The target was the SMI1/KNR4 family protein from Ottowia: MTSPTLQSLIERLNQAPFILPNEQVIWAPRRATPEAIAQVENALGQPIAGALREFLLLRGGGGLKSLPLSGIDPLHPLARNRGSILGDTLHWRAHGMPGRYIAIQRDAADQAPLCLDAQGGSEPPVIRWASGQAQPVASGFIDFYAASLEPVFRQAGI

The starting nanobody, numbered sequentially along its chain: QVQLVESGGGLVQAGGSLRLSCAASGRTSIINLVGWFRQAPGKERDIVAAIHWRDGRTYYADSVKGRFTISRDNAKNTVYLQMNSLKPEDTAVYYCNALAYKNIYETPYYSWGQGTQVTVSS

Co-folded model of the target and the binder:
């Protein structure tokens, strides 16, 4: 079951390119499945919980071109390419990121990942892993996503 | 499928008014957003105004704010563009466009009308 707030954010985001022609929205080609998510959880040794799980089941990944989120493709759930949750997370683990973090944006501002803290409970917080430290970003995925989309929504009047 | 048919274009003198209509047919229940766009000769197609199908919130390009009004009549499945204080630079082909989708799980799509000419003489 998808949160009404997440559904509203996705619906509003889909409207942005209609009003603002230089804003692009590019979704993953396929939604994740519970089975594909479970394979990635097993490979990472961490749960994928909360609104991020709902987002993956709803859209698979991607979104606003300036803020694309890492995803899971059910046809290749263990793919290690840039933009896959597994690939992006393992990349940063190889560069010292603790195993509790799951990358949701591989190359955010300042060339540091945005991550879900998988050990932060049933609605895990979002952090930035930078300079060997976890910097808090949001108390959960919905708060993070809403805040990150707010400038675009305000510009479009939506 | 959603089909759109525009009407109401024509020739009008500067300072005049026109009302464009965009009649939607087919599966109109899946329409999310309807907008008017215009394309002048040699220029790219630009948004003019948009309206949310269900809640009626509106957007206007800066060049038309205060002069143009977008509205809807959901009983008739029709969106209107009331154009007042028309200027020669408003001359263009006006197109209606709908953003639609069956549900939040599917990629939305666009439906375009054929366009209606608006010519504003000085």
């Amino acid at each position: 079951m998808t949160s009404p707030t997440l559904q509203s954010l996705i619906e509003r985001l889909n409207q942005a390119p209609f009003i603002l022609p230089n804003e692009q929205v590019i979704w993953a080609p396929r939604r994740a499945t519970p089975e594909a998510i479970a394979q990635v959880e097993n490979a990472l040794g961490q749960p994928i919980a909360g609104a991020l799980r709902e987002f993956l089941l709803l859209r698979g990944g991607g979104g606003l071109k300036s803020l694309p989120l890492s995803g899971i493709d059910p046809l290749h759930p263990l793919a290690r390419n840039r933009g896959s949750i597994l690939g992006d997370t393992l990349h940063w683990r190889a560069h010292g990121m603790p195993g509790r973090y799951i990358a949701i944006q591989r190359d955010a501002a300042d060339q540091a990942p945005l991550c879900l803290d998988a050990q932060g409970g049933s609605e895990p917080p979002v952090i930035r892993w930078a300079s060997g430290q976890a910097q808090p970003v949001a108390s959960g995925f919905i708060d993070f996503y809403a805040a990150s989309l707010e400038p675009v929504f305000r510009q479009a009047g939506i | 499928q959603v089909q759109l048919v525009e009407s109401g274009g024509g020739l009008v003198q500067a300072g005049g008014s026109l009302r464009l209509s965009c009649a939607a047919s087919g599966r109109t229940s899946i329409i999310n957003l309807v907008g008017w766009f215009r394309q002048a000769p040699g220029k790219e197609r630009d948004i003019v105004a948009a309206i949310h199908w269900r809640d009626g919130r509106t957007y206007y390009a800066d060049s038309v704010k205060g002069r143009f009004t977008i509205s809807r009549d959901n009983a008739k499945n029709t969106v209107y563009l009331q154009m007042n204080s028309l200027k020669p630079e408003d001359t263009a082909v006006y197109y209606c466009n709908a953003l639609a989708y069956k549900n939040i799980y599917e990629t939305p799509y666009y439906s375009w009308g054929q366009g209606t000419q608006v010519t504003v003489s000085s």

Every structure and binding effect here was computed; none was measured.

## Round 1

We began with Y59R+I104L+T107S. Binder Y59 lay against target I19 and A156. I104 touched target Q7 and L58 and hydrogen-bonded through its backbone to target R59, which T107 grazed.

Predicted affinity was higher, making this the running best. Binder R59 kept I19 and bonded to A156's backbone, L104 traded L58 for target E11, and S107 bonded to target R59. The new hydrogen bonds may have helped, though no substitution was tested alone.

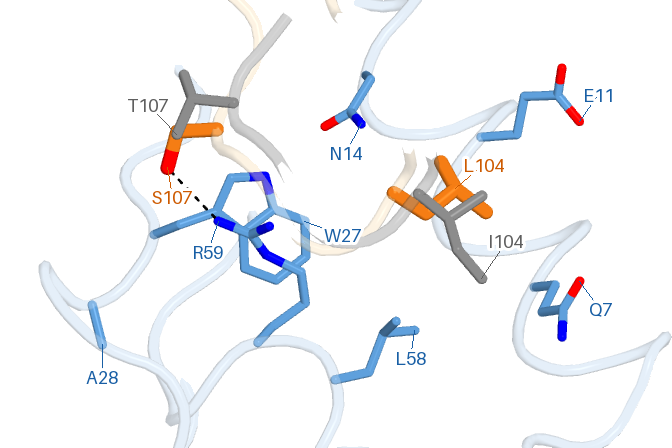
I104L+T107S, old side chains gray and new orange, with target residues including Q7, E11 and R59 in blue. Throughout, dashed lines are the polar contacts of just the one model drawn; a bond that most other predictions lack is treated as absent in the text.

## Round 2

Next came H52F+R54K, in CDR2. In the running best, neither old residue held a steady contact.

The modelled interaction got stronger, and both were carried forward. F52 settled against target Q15 and I158, K54 stayed free, and binder N32 gained hydrogen bonds to target E11 and Q15. Aromatic packing was a plausible reason, but K54 may also have contributed.

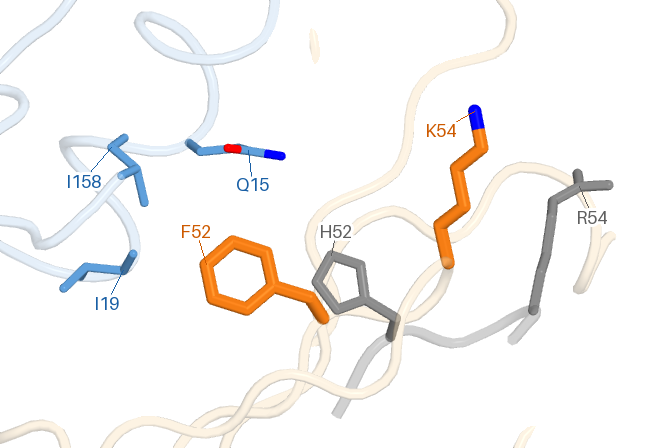
H52F+R54K near target Q15, I19 and I158.

## Round 3

L33I+S107T changed a leucine resting on target Q15 and F18, and the serine bonded to target R59.

This variant outperformed in silico and became the running best. Both positions kept their partners, while binder Y110 gained a hydrogen bond to F18's backbone. Perhaps the β-branched side chains steadied the loops.

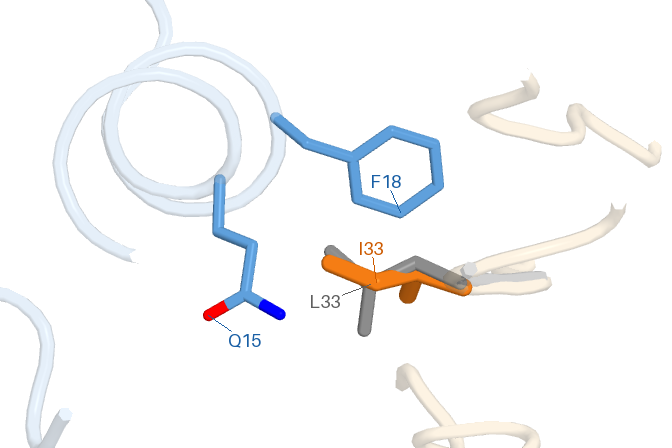
L33I beside target Q15 and F18.

## Round 4

Now consider I33V+L99N+P108Q. Binder I33 and L99 both covered target Q15 and F18; P108 met target N14.

By the model, binding became far less likely, and the running best stood. No reliable pose emerged, but shrinking one hydrophobic side chain and making two others polar probably undermined the packing.

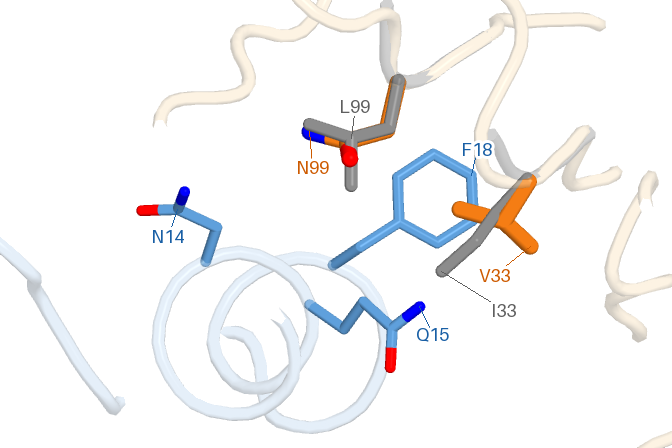
I33V+L99N, laid onto the earlier design's pose, with target N14, Q15 and F18.

## Round 5

L99Q+Y110F replaced that same leucine and the tyrosine that both touched target F18 and bonded to its backbone.

The pair was predicted to be very harmful and was dropped. Both residues still reached F18, and Q99 bonded to target N14's backbone, but Q15 lost its contacts with binder positions 32 and 99. One new bond apparently could not repay the lost hydrophobic surface and hydroxyl.

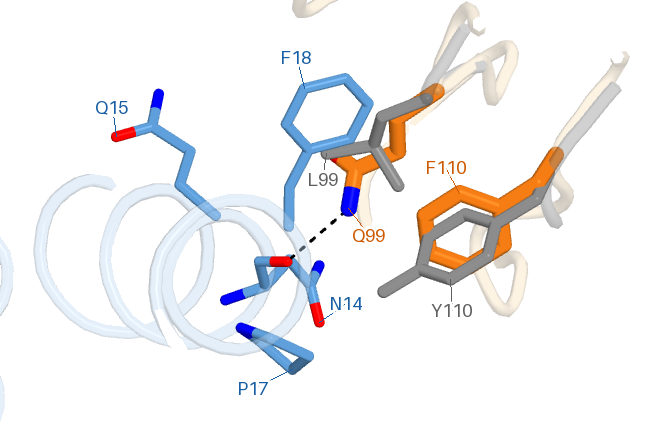
L99Q+Y110F around target N14, Q15, P17 and F18.

## Round 6

F52Y+R59Y took us back to CDR2, where F52 contacted target Q15 and I158, and binder R59 now bonded to target G157's backbone.

Predicted affinity was lower, so neither stayed. Y52 preserved its position's contacts, whereas Y59 exchanged the bond for packing against target I19. Binder Y110 also lost its hydrogen bond. Arginine may better suit the exposed carbonyls near the target's C-terminus, though Y52's hydroxyl could also have cost something.

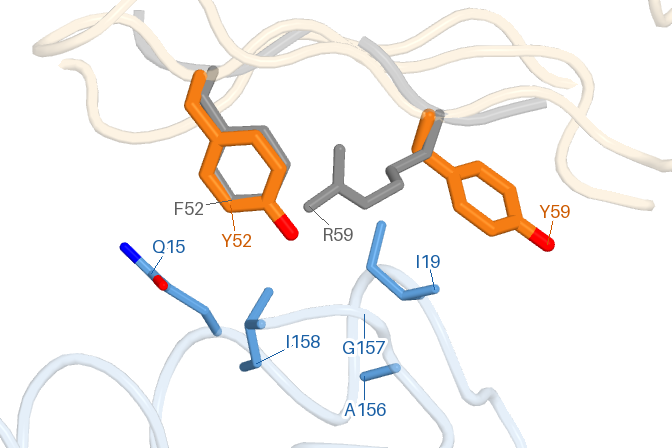
F52Y+R59Y with target Q15, I19, G157 and I158.

## Round 7

N32Y+Y105F+Y110V altered three hydrogen-bonding residues. N32 engaged target E11 and Q15, and Y110 held target F18. Y105 leaned on target R31 and L58, its backbone bonding to target R59.

The variant badly underperformed in silico and was discarded. Without a trustworthy pose, we could only suspect crowding at position 32 and reduced cover over F18.

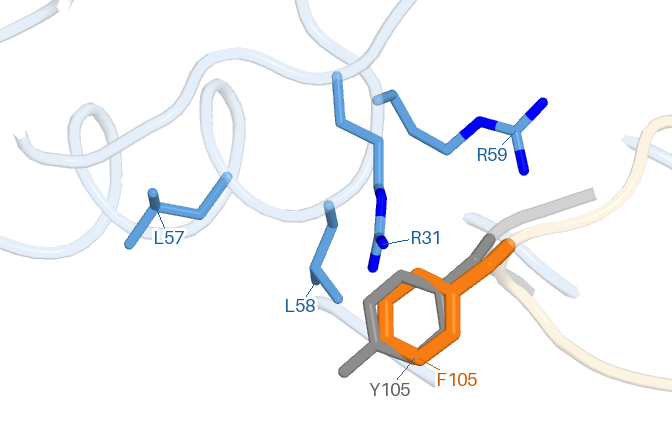
Y105F beside target R31, L58 and R59.

## Round 8

Then came F52L+N97I+E106D. Binder F52 sat on target Q15 and I158, N97 touched target F18, and E106's backbone bonded to target R59.

The modelled interaction weakened, leaving the running best unchanged. I97 and D106 kept those contacts, but L52 only brushed its partners, and binder Y105 and T107 lost their bonds to target R59. Either loss could have mattered.

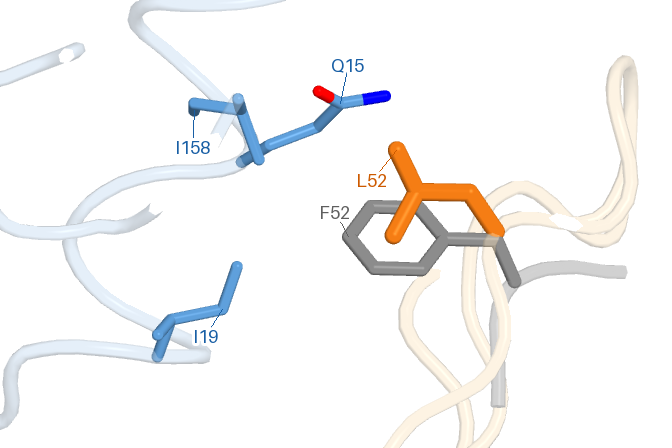
F52L near target Q15, I19 and I158.

## Round 9

In G35E+R59Y, the old glycine scarcely reached target F18, while the arginine bonded to target G157's backbone.

Predicted affinity fell sharply, and the pair was rejected. The model found no convincing placement. Glutamate may have forced bulk and charge against F18, on top of losing the arginine.

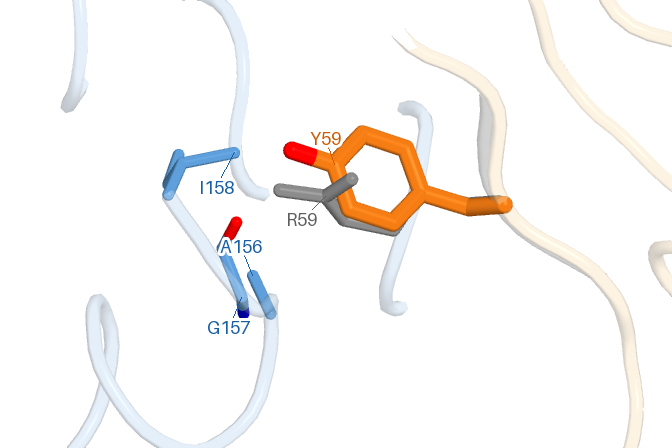
R59Y, superimposed on the earlier design's pose, with target A156, G157 and I158.

## Round 10

L104I+Y105F+E106D changed three neighbours whose backbones all bonded to target R59. L104 also touched target Q7 and E11, and Y105 target R31 and L58.

These substitutions were predicted to be harmful and were set aside. Packing survived, but binder F105 and T107 no longer bonded to target R59, nor Y110 to target F18. Even conservative changes seemed able to disturb CDR3's hydrogen-bond geometry.

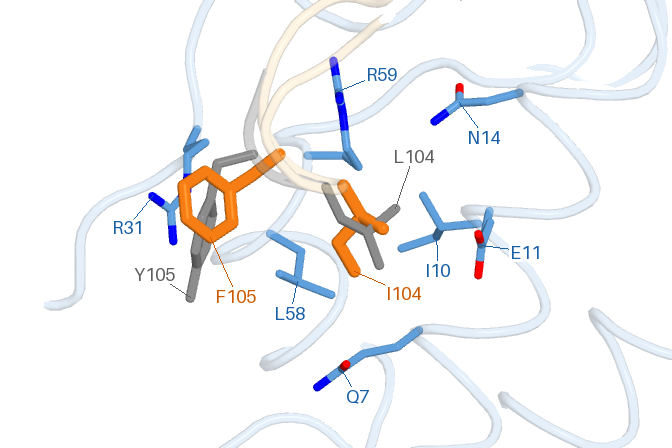
L104I+Y105F among target Q7, E11, R31, L58 and R59.

## Round 11

What about L99F+Y105W? It enlarged the leucine on target Q15 and F18 and the tyrosine on target R31 and L58.

The modelled interaction got much weaker, and neither was kept. Both rings retained those partners, F99 adding target N14, yet hydrogen bonds from binder positions 105, 107 and 110 disappeared. The extra bulk plausibly displaced the loop.

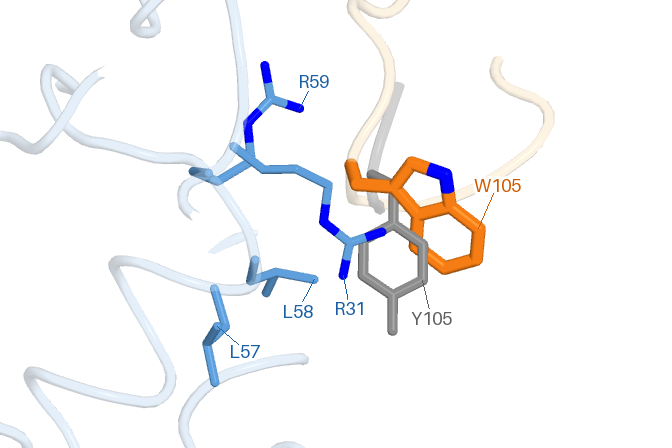
Y105W with target R31, L58 and R59.

## Round 12

R57H+Y101F involved binder R57, which had no stable partner, and Y101, which skimmed target E11 and N14.

The pair was predicted to be harmless but no real help, so the running best remained. H57 grazed target G157 and F101 packed against E11 and N14, while binder Y110 lost its hydrogen bond. Small gains and losses may have cancelled.

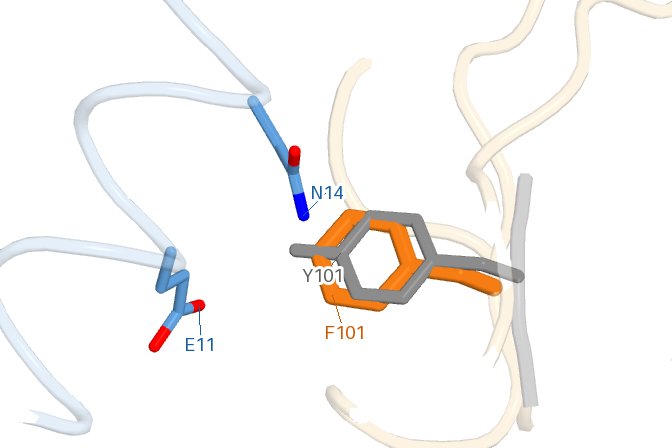
Y101F beside target E11 and N14.

## Round 13

I33A+R59Y+E106D followed. I33 covered target Q15 and F18, binder R59 bonded to target G157, and E106's backbone to target R59.

This design was much less likely to bind, by the model, and went no further. A33 kept only F18, Y59 shifted to target I19, and D106 held its bond. Binder N32, T107 and Y110 each lost a hydrogen bond, suggesting widespread loosening.

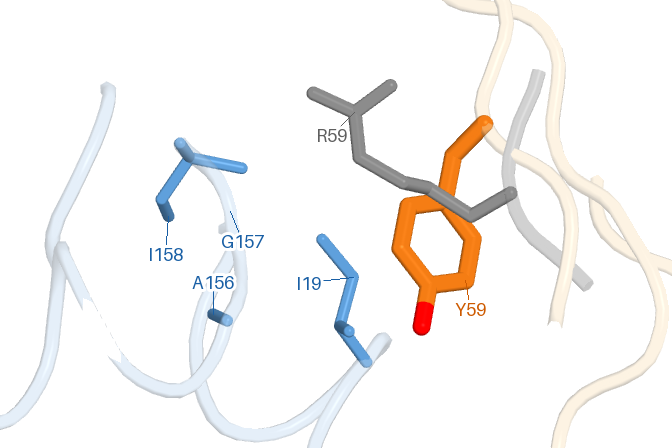
R59Y near target I19, A156, G157 and I158.

## Round 14

N32E+Y105G replaced the amide bridging target E11 and Q15 and the ring lying on target R31 and L58.

Predicted affinity was far lower, so the running best held. The binder shifted: E32 found no lasting partner, G105 made only glancing contacts, and F52 left target Q15 and I158. Repulsion from E11 and the missing ring were both plausible causes.

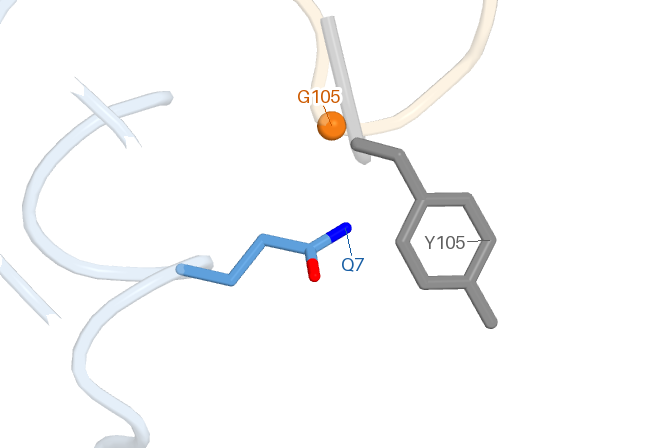
Y105G near target Q7, with the old binder laid onto the new pose.

## Round 15

G35I+A50P changed two small binder residues, both just within reach of target F18, with A50 also brushing target I19.

In silico, the variant underperformed severely and was dropped. It had no dependable pose; isoleucine might have crowded F18, and proline might have distorted the binder's strand.

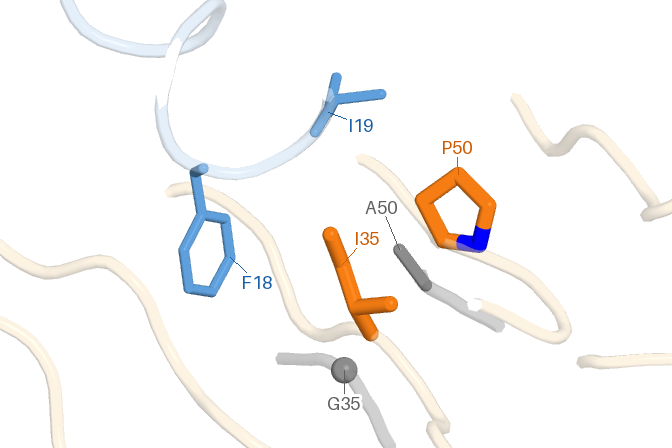
G35I+A50P by target F18 and I19.

## What the predictions favored

The overall best came from round 3 and far outperformed the start in silico. It carried L33I+H52F+R54K+Y59R+I104L, position 107 having returned to threonine: QVQLVESGGGLVQAGGSLRLSCAASGRTSIINIVGWFRQAPGKERDIVAAIFWKDGRTRYADSVKGRFTISRDNAKNTVYLQMNSLKPEDTAVYYCNALAYKNLYETPYYSWGQGTQVTVSS

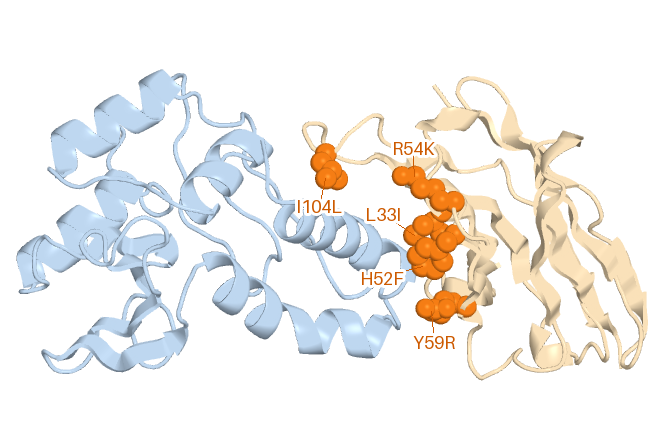
The final complex, target pale blue and binder pale orange, with side chains differing from the start as orange spheres.

So what did this target want? Substitutions always came in groups, so these preferences were inferred. The predictions favored surrounding target F18 with medium-sized hydrophobic residues at binder positions 33 and 99, supported by F37, I47, N97 and a hydrogen-bonding tyrosine at 110. They favored a neutral amide at 32 for target E11 and Q15, phenylalanine at 52 for target Q15 and I158, and arginine at 59 for the target's C-terminal backbone. In CDR3, they preferred L104, Y105, E106 and T107, all hydrogen-bonded to target R59.

They disfavored combinations that put polar or aromatic residues at binder position 99, shrank 33, enlarged 35, brought charge or bulk to 32, or replaced the tyrosine at 105.